Scientist: The target is a gelsolin-like domain-containing protein from Schistosoma: MTNKLLPFDSRQIICELKEYNIQLKLLFLQLNGCLFVWLGNEESKLSGLSVCLPSQISTFDQHSATIYSVTGASRNPFSEYEENLSCKISKRFHCPVFVSISLPHEFASLWNHFNVITQSTLGQKAEHCIFENLSTIVLS

The starting binder is a nanobody of 116 residues: QLQLVESGGGLVQAGGSLRLSCTASGSSNYMGWFRQGPGKEREFVAYIIVSDGKTYYADSVKGRFTISRDNAKNTLYLQMNSLKSEDTAVYYCAARQEGAVKFNVWGKGTRVTVSS

Predicted structure:
Amino acid sequence: MTNKLLPFDSRQIICELKEYNIQLKLLFLQLNGCLFVWLGNEESKLSGLSVCLPSQISTFDQHSATIYSVTGASRNPFSEYEENLSCKISKRFHCPVFVSISLPHEFASLWNHFNVITQSTLGQKAEHCIFENLSTIVLS
Amino acid sequence: QLQLVESGGGLVQAGGSLRLSCTASGSSNYMGWFRQGPGKEREFVAYIIVSDGKTYYADSVKGRFTISRDNAKNTLYLQMNSLKSEDTAVYYCAARQEGAVKFNVWGKGTRVTVSS
């Protein structure tokens, strides 16, 4: 008997971040043994992609890499955030995770900038939305 | 094939405690508990990552339930304290086999009834 392919699952979610005047669009793909997370706010090409692998039996915690990043004048300013986010998700759900962020470049400077009104950063808001919704896919 | 067998369910008064057990016939790095109350969808309760011992809980049970594992006995536990009527459900042990992202191996369940 041959093994069946695991089912694919996908979810599209919109998170309204009114303080930033954006609709954060999230795409979650459950692939064969891994997760893909894309976040953006408009029609956008793939500007970058990072992956993080979970720790297994190695003496190393996690291994991450930037797989693709646009270079030159349109450099992807989110590469560090993609990598960090892929590791956080991979650690939480213990699987390989691919992350791509496709937001206007001006939001890269806001990612870690504390907003006194929201008592948070753009990155924290995005992470909350991702974890809240991704749990329903993984833990179902 | 990995098989999971739950035990320890029963009738308990509100405010009481109960411990569920799940014996596994093989290994999985990812084990957890889910439950299904009357007329409700199955919901997540807790899971543990066996390799590093980290645990995760649904908000509704945080501080009251504790998931743990005895590696030598290949047994998963759910200690349920301060039980409420809304905890009444069939509790399922679940595991994740290699190559899956979701829990894909399930026990038959053990019934917990919390009376007021």

Which part of the target are we looking at?

Colleague: The site includes the target's helical residues Lys91 to Phe93, Ile137 and Val138, strand residues such as Asp9, Gln30 and Leu35, and loop residues such as Gly33, His94 and Leu139. Numbering is sequential along each chain, without an antibody scheme. All structures and binding outcomes here are computed, and none has been measured. Each step is compared with the reference, the best design so far.

Scientist: The first step is Y56R, at the end of the binder's CDR2 loop. Does it bind more tightly than the start?

Colleague: No, predicted binding is weaker. An aromatic side chain becomes a positive one, but neither design can be placed reliably on the target, so contacts offer no explanation.

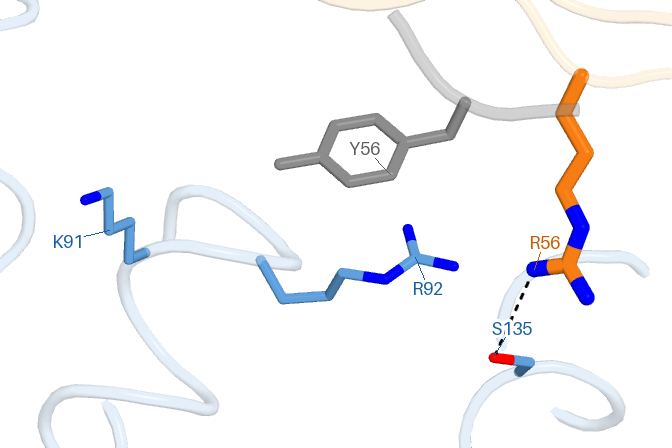
Y56R is shown with the old side chain gray, the new one orange, and target Lys91, Arg92 and Ser135 blue. In every panel, a dashed line is a polar contact in that particular model; the text goes by what most predictions agree on, which may be fewer bonds.

Scientist: If K102N, in CDR3, were built, would it beat the reference?

Colleague: Probably not; it is predicted to fall short. A long, positive side chain becomes a short, neutral amide. Both poses are uncertain, so the cause is unclear.

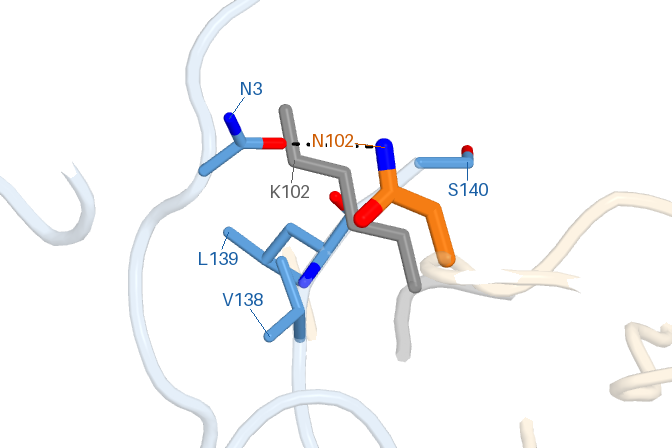
K102N is shown near target Asn3, Val138, Leu139 and Ser140, with the old binder laid onto the new pose.

Scientist: Is F103D, next door, expected to keep, gain or lose binding?

Colleague: It is expected to lose binding. A hydrophobic ring gives way to a small acid, again without a dependable pose to interpret. The start remains the reference.

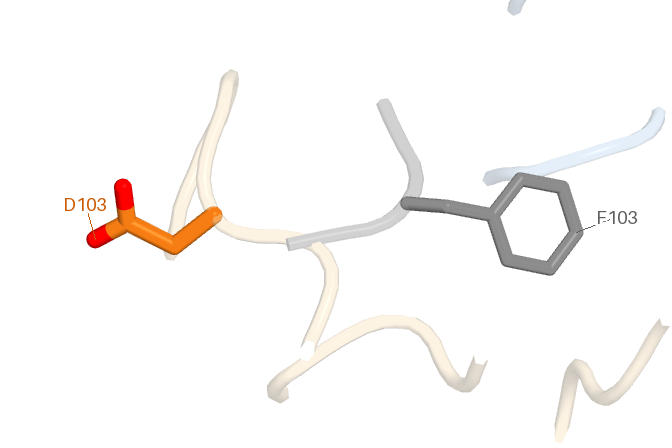
F103D is shown with the old binder laid onto the new pose and no target residue close enough to draw.

Scientist: Is the interaction likely to be reinforced by K54D, in CDR2?

Colleague: Yes, it is predicted to be greatly reinforced, and K54D is carried forward. The binder now takes a defined pose, in which its Asp54 just grazes target Lys91. So faint a contact hardly explains the gain. A plausible inference is that the old lysine was repelled by the positive patch at target Lys91 and Arg92.

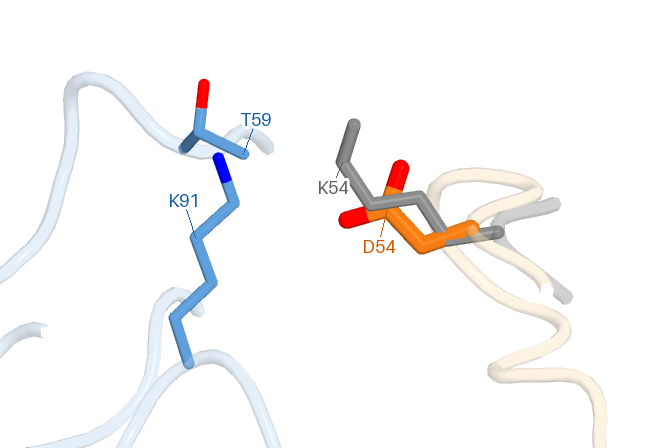
K54D is shown with target Thr59 and Lys91.

Scientist: Any binding penalty from K102N on this new reference?

Colleague: Yes, a large predicted penalty. Binder Lys102 forms a salt bridge with target Asp9 and lies against Gln30, Ile137 and Val138. With asparagine, the pose becomes uncertain. It probably lacks both the charge for that bridge and the length for that packing.

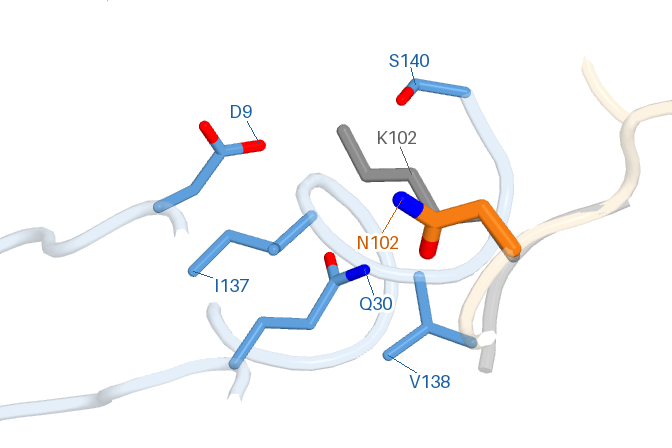
K102N is overlaid on the earlier design's pose, near target Asp9, Gln30, Ile137 and Val138.

Scientist: Does R96M, early in CDR3, bind more tightly than the reference?

Colleague: No, modelled binding is far weaker. Binder Arg96 hydrogen bonds to the backbone of target Phe93 and His94, and the variant has no reliable placement. Methionine is also long and flexible, but its side chain cannot donate hydrogen bonds, which likely accounts for the drop.

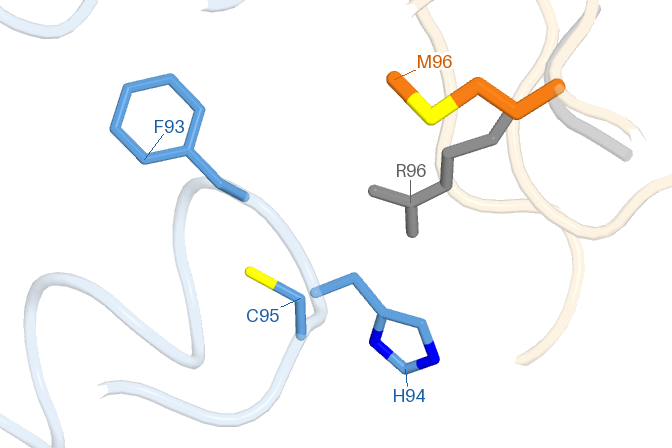
R96M is overlaid on the earlier design's pose, beside target Phe93, His94 and Cys95.

Scientist: Would V101L, also in CDR3, beat the reference if it were made?

Colleague: Probably not; it is predicted to fall far short. Binder Val101 nestles among target Gln30, Gly33, Cys34, Leu35, Cys95 and Val138. Leucine loses Gly33 and Cys34, and the binder's neighbouring Lys102 comes away from target Gln30. The pocket seems to suit a compact, branched side chain, so even one extra carbon can spoil the fit.

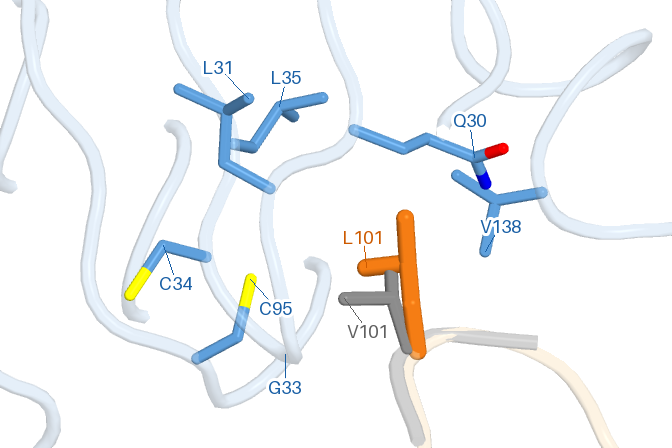
V101L is shown among target Gln30, Gly33, Cys34, Leu35, Cys95 and Val138.

Scientist: Back in CDR2, should D54R keep, gain or lose binding?

Colleague: It is predicted to lose binding. Where aspartate only brushes target Lys91, arginine rests against it and hydrogen bonds to its backbone. The added contact apparently fails to pay for bringing a positive charge back beside that lysine.

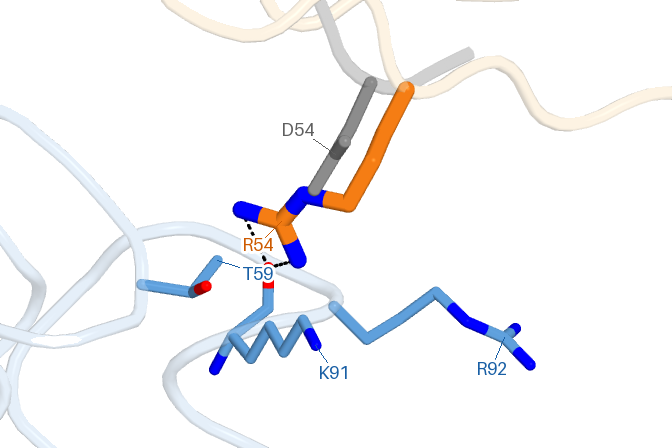
D54R is shown with target Thr59, Lys91 and Arg92.

Scientist: Is Y56M likely to reinforce the interaction?

Colleague: No, it is expected to undermine it. Binder Tyr56 lies against target Arg92, whereas methionine only skims Arg92, Ser135 and Leu139. A flat aromatic ring probably gives the arginine a better surface than a flexible chain does.

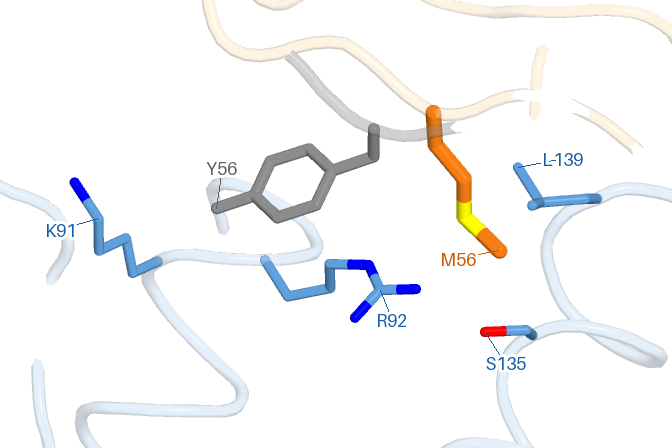
Y56M is shown with target Lys91, Arg92, Ser135 and Leu139.

Scientist: Any penalty from Y30E, in CDR1?

Colleague: Yes, a heavy one is predicted. Binder Tyr30 leans on target Phe93, and with glutamate no clear pose emerges. A charged group is costly to take out of water, and a phenylalanine would likely offer little in return.

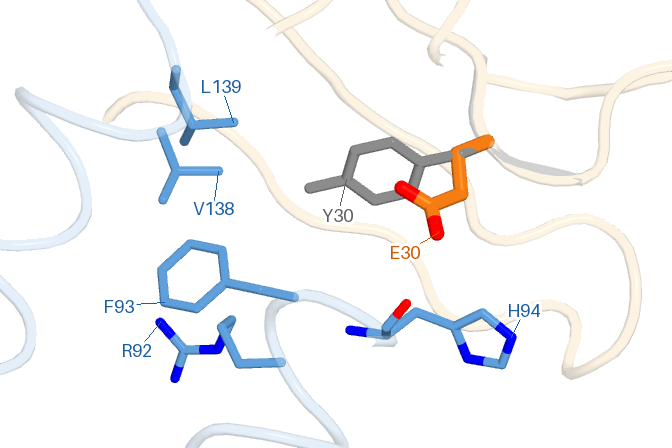
Y30E is overlaid on the earlier design's pose, near target Arg92, Phe93 and His94.

Scientist: Does Y47Q, at the start of CDR2, give tighter binding?

Colleague: No, computed binding is much weaker. Binder Tyr47 both hydrogen bonds to the backbone of target Arg92 and packs against Leu139, while the variant cannot be placed with confidence. Glutamine can form hydrogen bonds too, but presumably lacks the reach and broad surface to do both jobs.

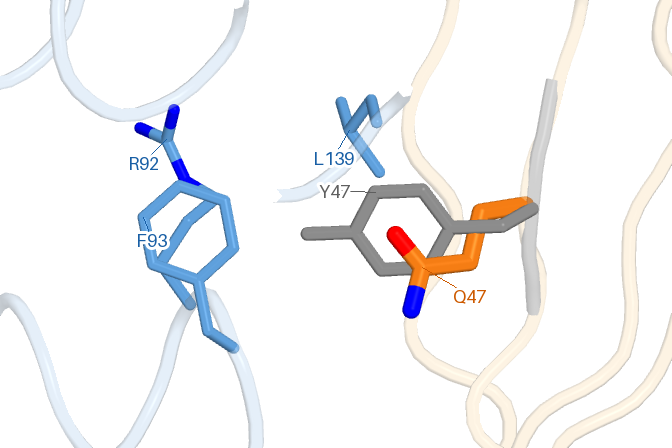
Y47Q is overlaid on the earlier design's pose, beside target Arg92, Phe93 and Leu139.

Scientist: Assuming Y30L were built, would it beat the reference?

Colleague: Most likely, yes. Predicted binding improves, making K54D+Y30L the reference. Binder residue 30 moves its contact from target Phe93 to His94, and binder Asn29 now meets His94 as well, though binder Val101 loses touch with target Cys95. A smaller side chain that stays nonpolar, unlike glutamate, may let CDR1 settle against the histidine.

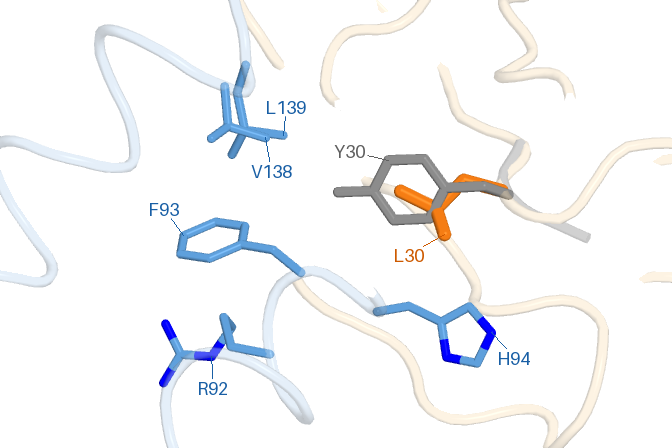
Y30L is shown with target Arg92, Phe93, His94, Val138 and Leu139.

Scientist: Is D54L expected to keep, gain or lose binding?

Colleague: It is expected to keep about the same binding, so Asp54 stays. In the current reference, that aspartate forms a salt bridge with target Lys91. Leucine packs against the lysine instead, and a backbone hydrogen bond between binder Gly99 and target Gly33 disappears. Since leucine matches aspartate while lysine and arginine trail it, avoiding positive charge here seems to matter more than making the bridge.

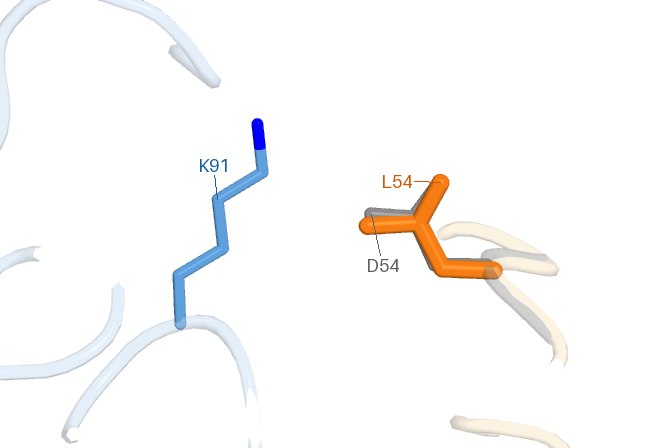
D54L is shown beside target Lys91.

Scientist: Would F103S be likely to reinforce the interaction?

Colleague: No, it is predicted to undermine it severely. Binder Phe103 sits against target Leu139, and serine leaves the pose unresolved. The likely cause is lost hydrophobic cover for that leucine, which would also fit the earlier result with aspartate.

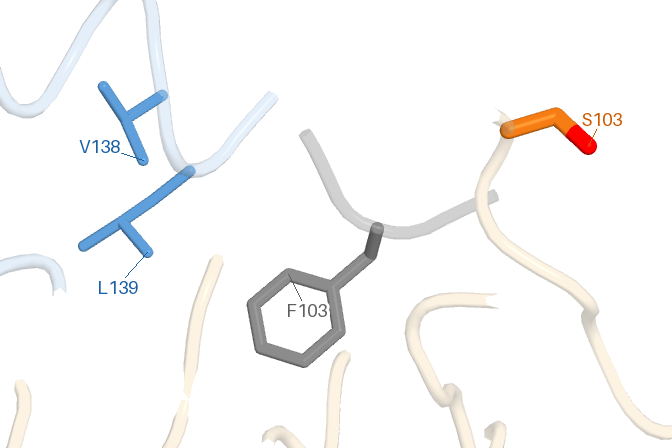
F103S is overlaid on the earlier design's pose, near target Val138 and Leu139.

Scientist: Any binding penalty from K102E?

Colleague: Yes, a steep computed penalty. The salt bridge to target Asp9 goes, along with packing against Gln30, Ile137 and Val138, and glutamate lies against target Leu6 and Pro7 instead. Binder Val101 also loses target Val138, and a new hydrogen bond from binder Tyr47 to target Arg92 does not compensate. Asp9 may repel the acid, but neutral asparagine also fares badly, suggesting that the lysine itself matters.

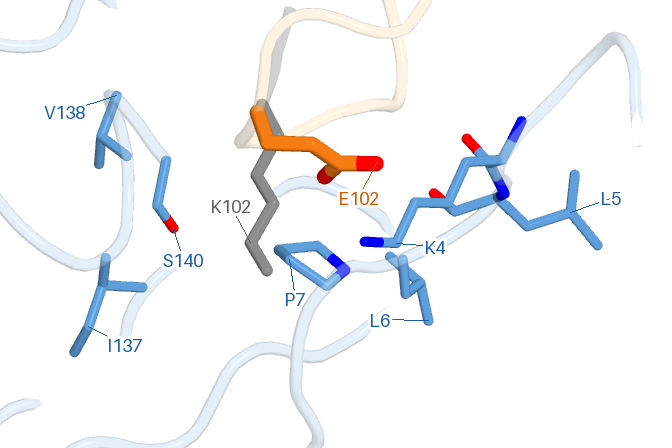
K102E is shown with target Leu6, Pro7, Ile137 and Val138.

Scientist: Does S51D, in CDR2, bind more tightly than the reference?

Colleague: No, predicted binding is essentially unchanged, and the mutation is not kept. Binder Ser51 has only glancing contact with target Ser55, Gln56 and His94. Aspartate packs against Ile57 and His94 and hydrogen bonds to the latter. The cost of partly burying a charge may cancel those gains.

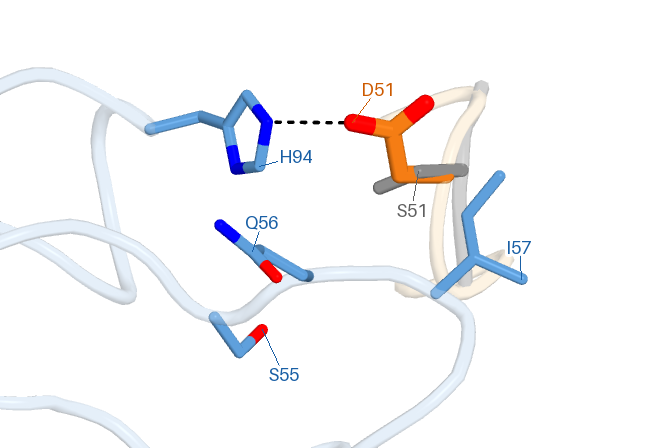
S51D is shown with target Ser55, Gln56, Ile57 and His94.

Scientist: And if its neighbour D52H were built, would that beat the reference?

Colleague: Probably not; they are predicted to be about even, so the reference stands. Binder Asp52 has no consistent contact with the target. Histidine reaches target Ser58, but the salt bridge between binder Asp54 and target Lys91 is lost. The changes may offset each other, or both may matter little.

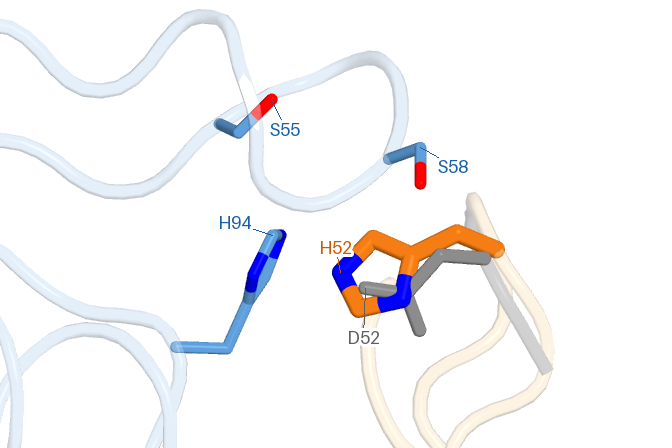
D52H is shown with target Ser55, Ser58 and His94.

Scientist: Which design comes out best overall?

Colleague: K54D+Y30L, which is predicted to bind far better than the start, with moderate confidence in its modelled interface. Its sequence is: QLQLVESGGGLVQAGGSLRLSCTASGSSNLMGWFRQGPGKEREFVAYIIVSDGDTYYADSVKGRFTISRDNAKNTLYLQMNSLKSEDTAVYYCAARQEGAVKFNVWGKGTRVTVSS

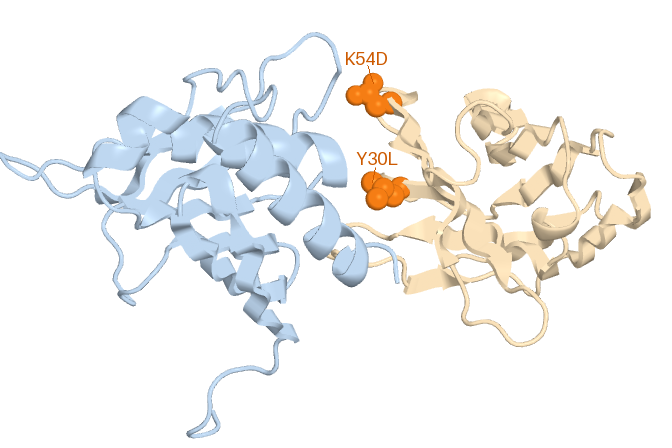
The whole final complex is shown with the target pale blue, the binder pale orange and the K54D+Y30L side chains as orange spheres.

Scientist: So what does this target want from a binder?

Colleague: The predictions favor a CDR3 with compact Val101 in the pocket around target Leu35 and Val138, and long, positive Lys102 reaching target Asp9. They also favor hydrogen bond donors facing the target backbone from Arg92 to His94, supplied by binder Tyr47 and Arg96. Target Leu139 is covered by the binder's aromatic Tyr47 and Phe103, together with Phe34 and Phe44, which no step tests.

Around that core, the predictions favor leucine at binder position 30 against target His94, tyrosine at 56 against target Arg92, and aspartate or leucine at 54 beside target Lys91. Binder positions 51 and 52 tolerate the mutations tried, though their added contacts bring no predicted gain. The changes to avoid, by these predictions, are a positive charge at 54, an acid at 30, extra bulk at 101, and giving up Arg96, Lys102 or the rings at 47, 56 and 103.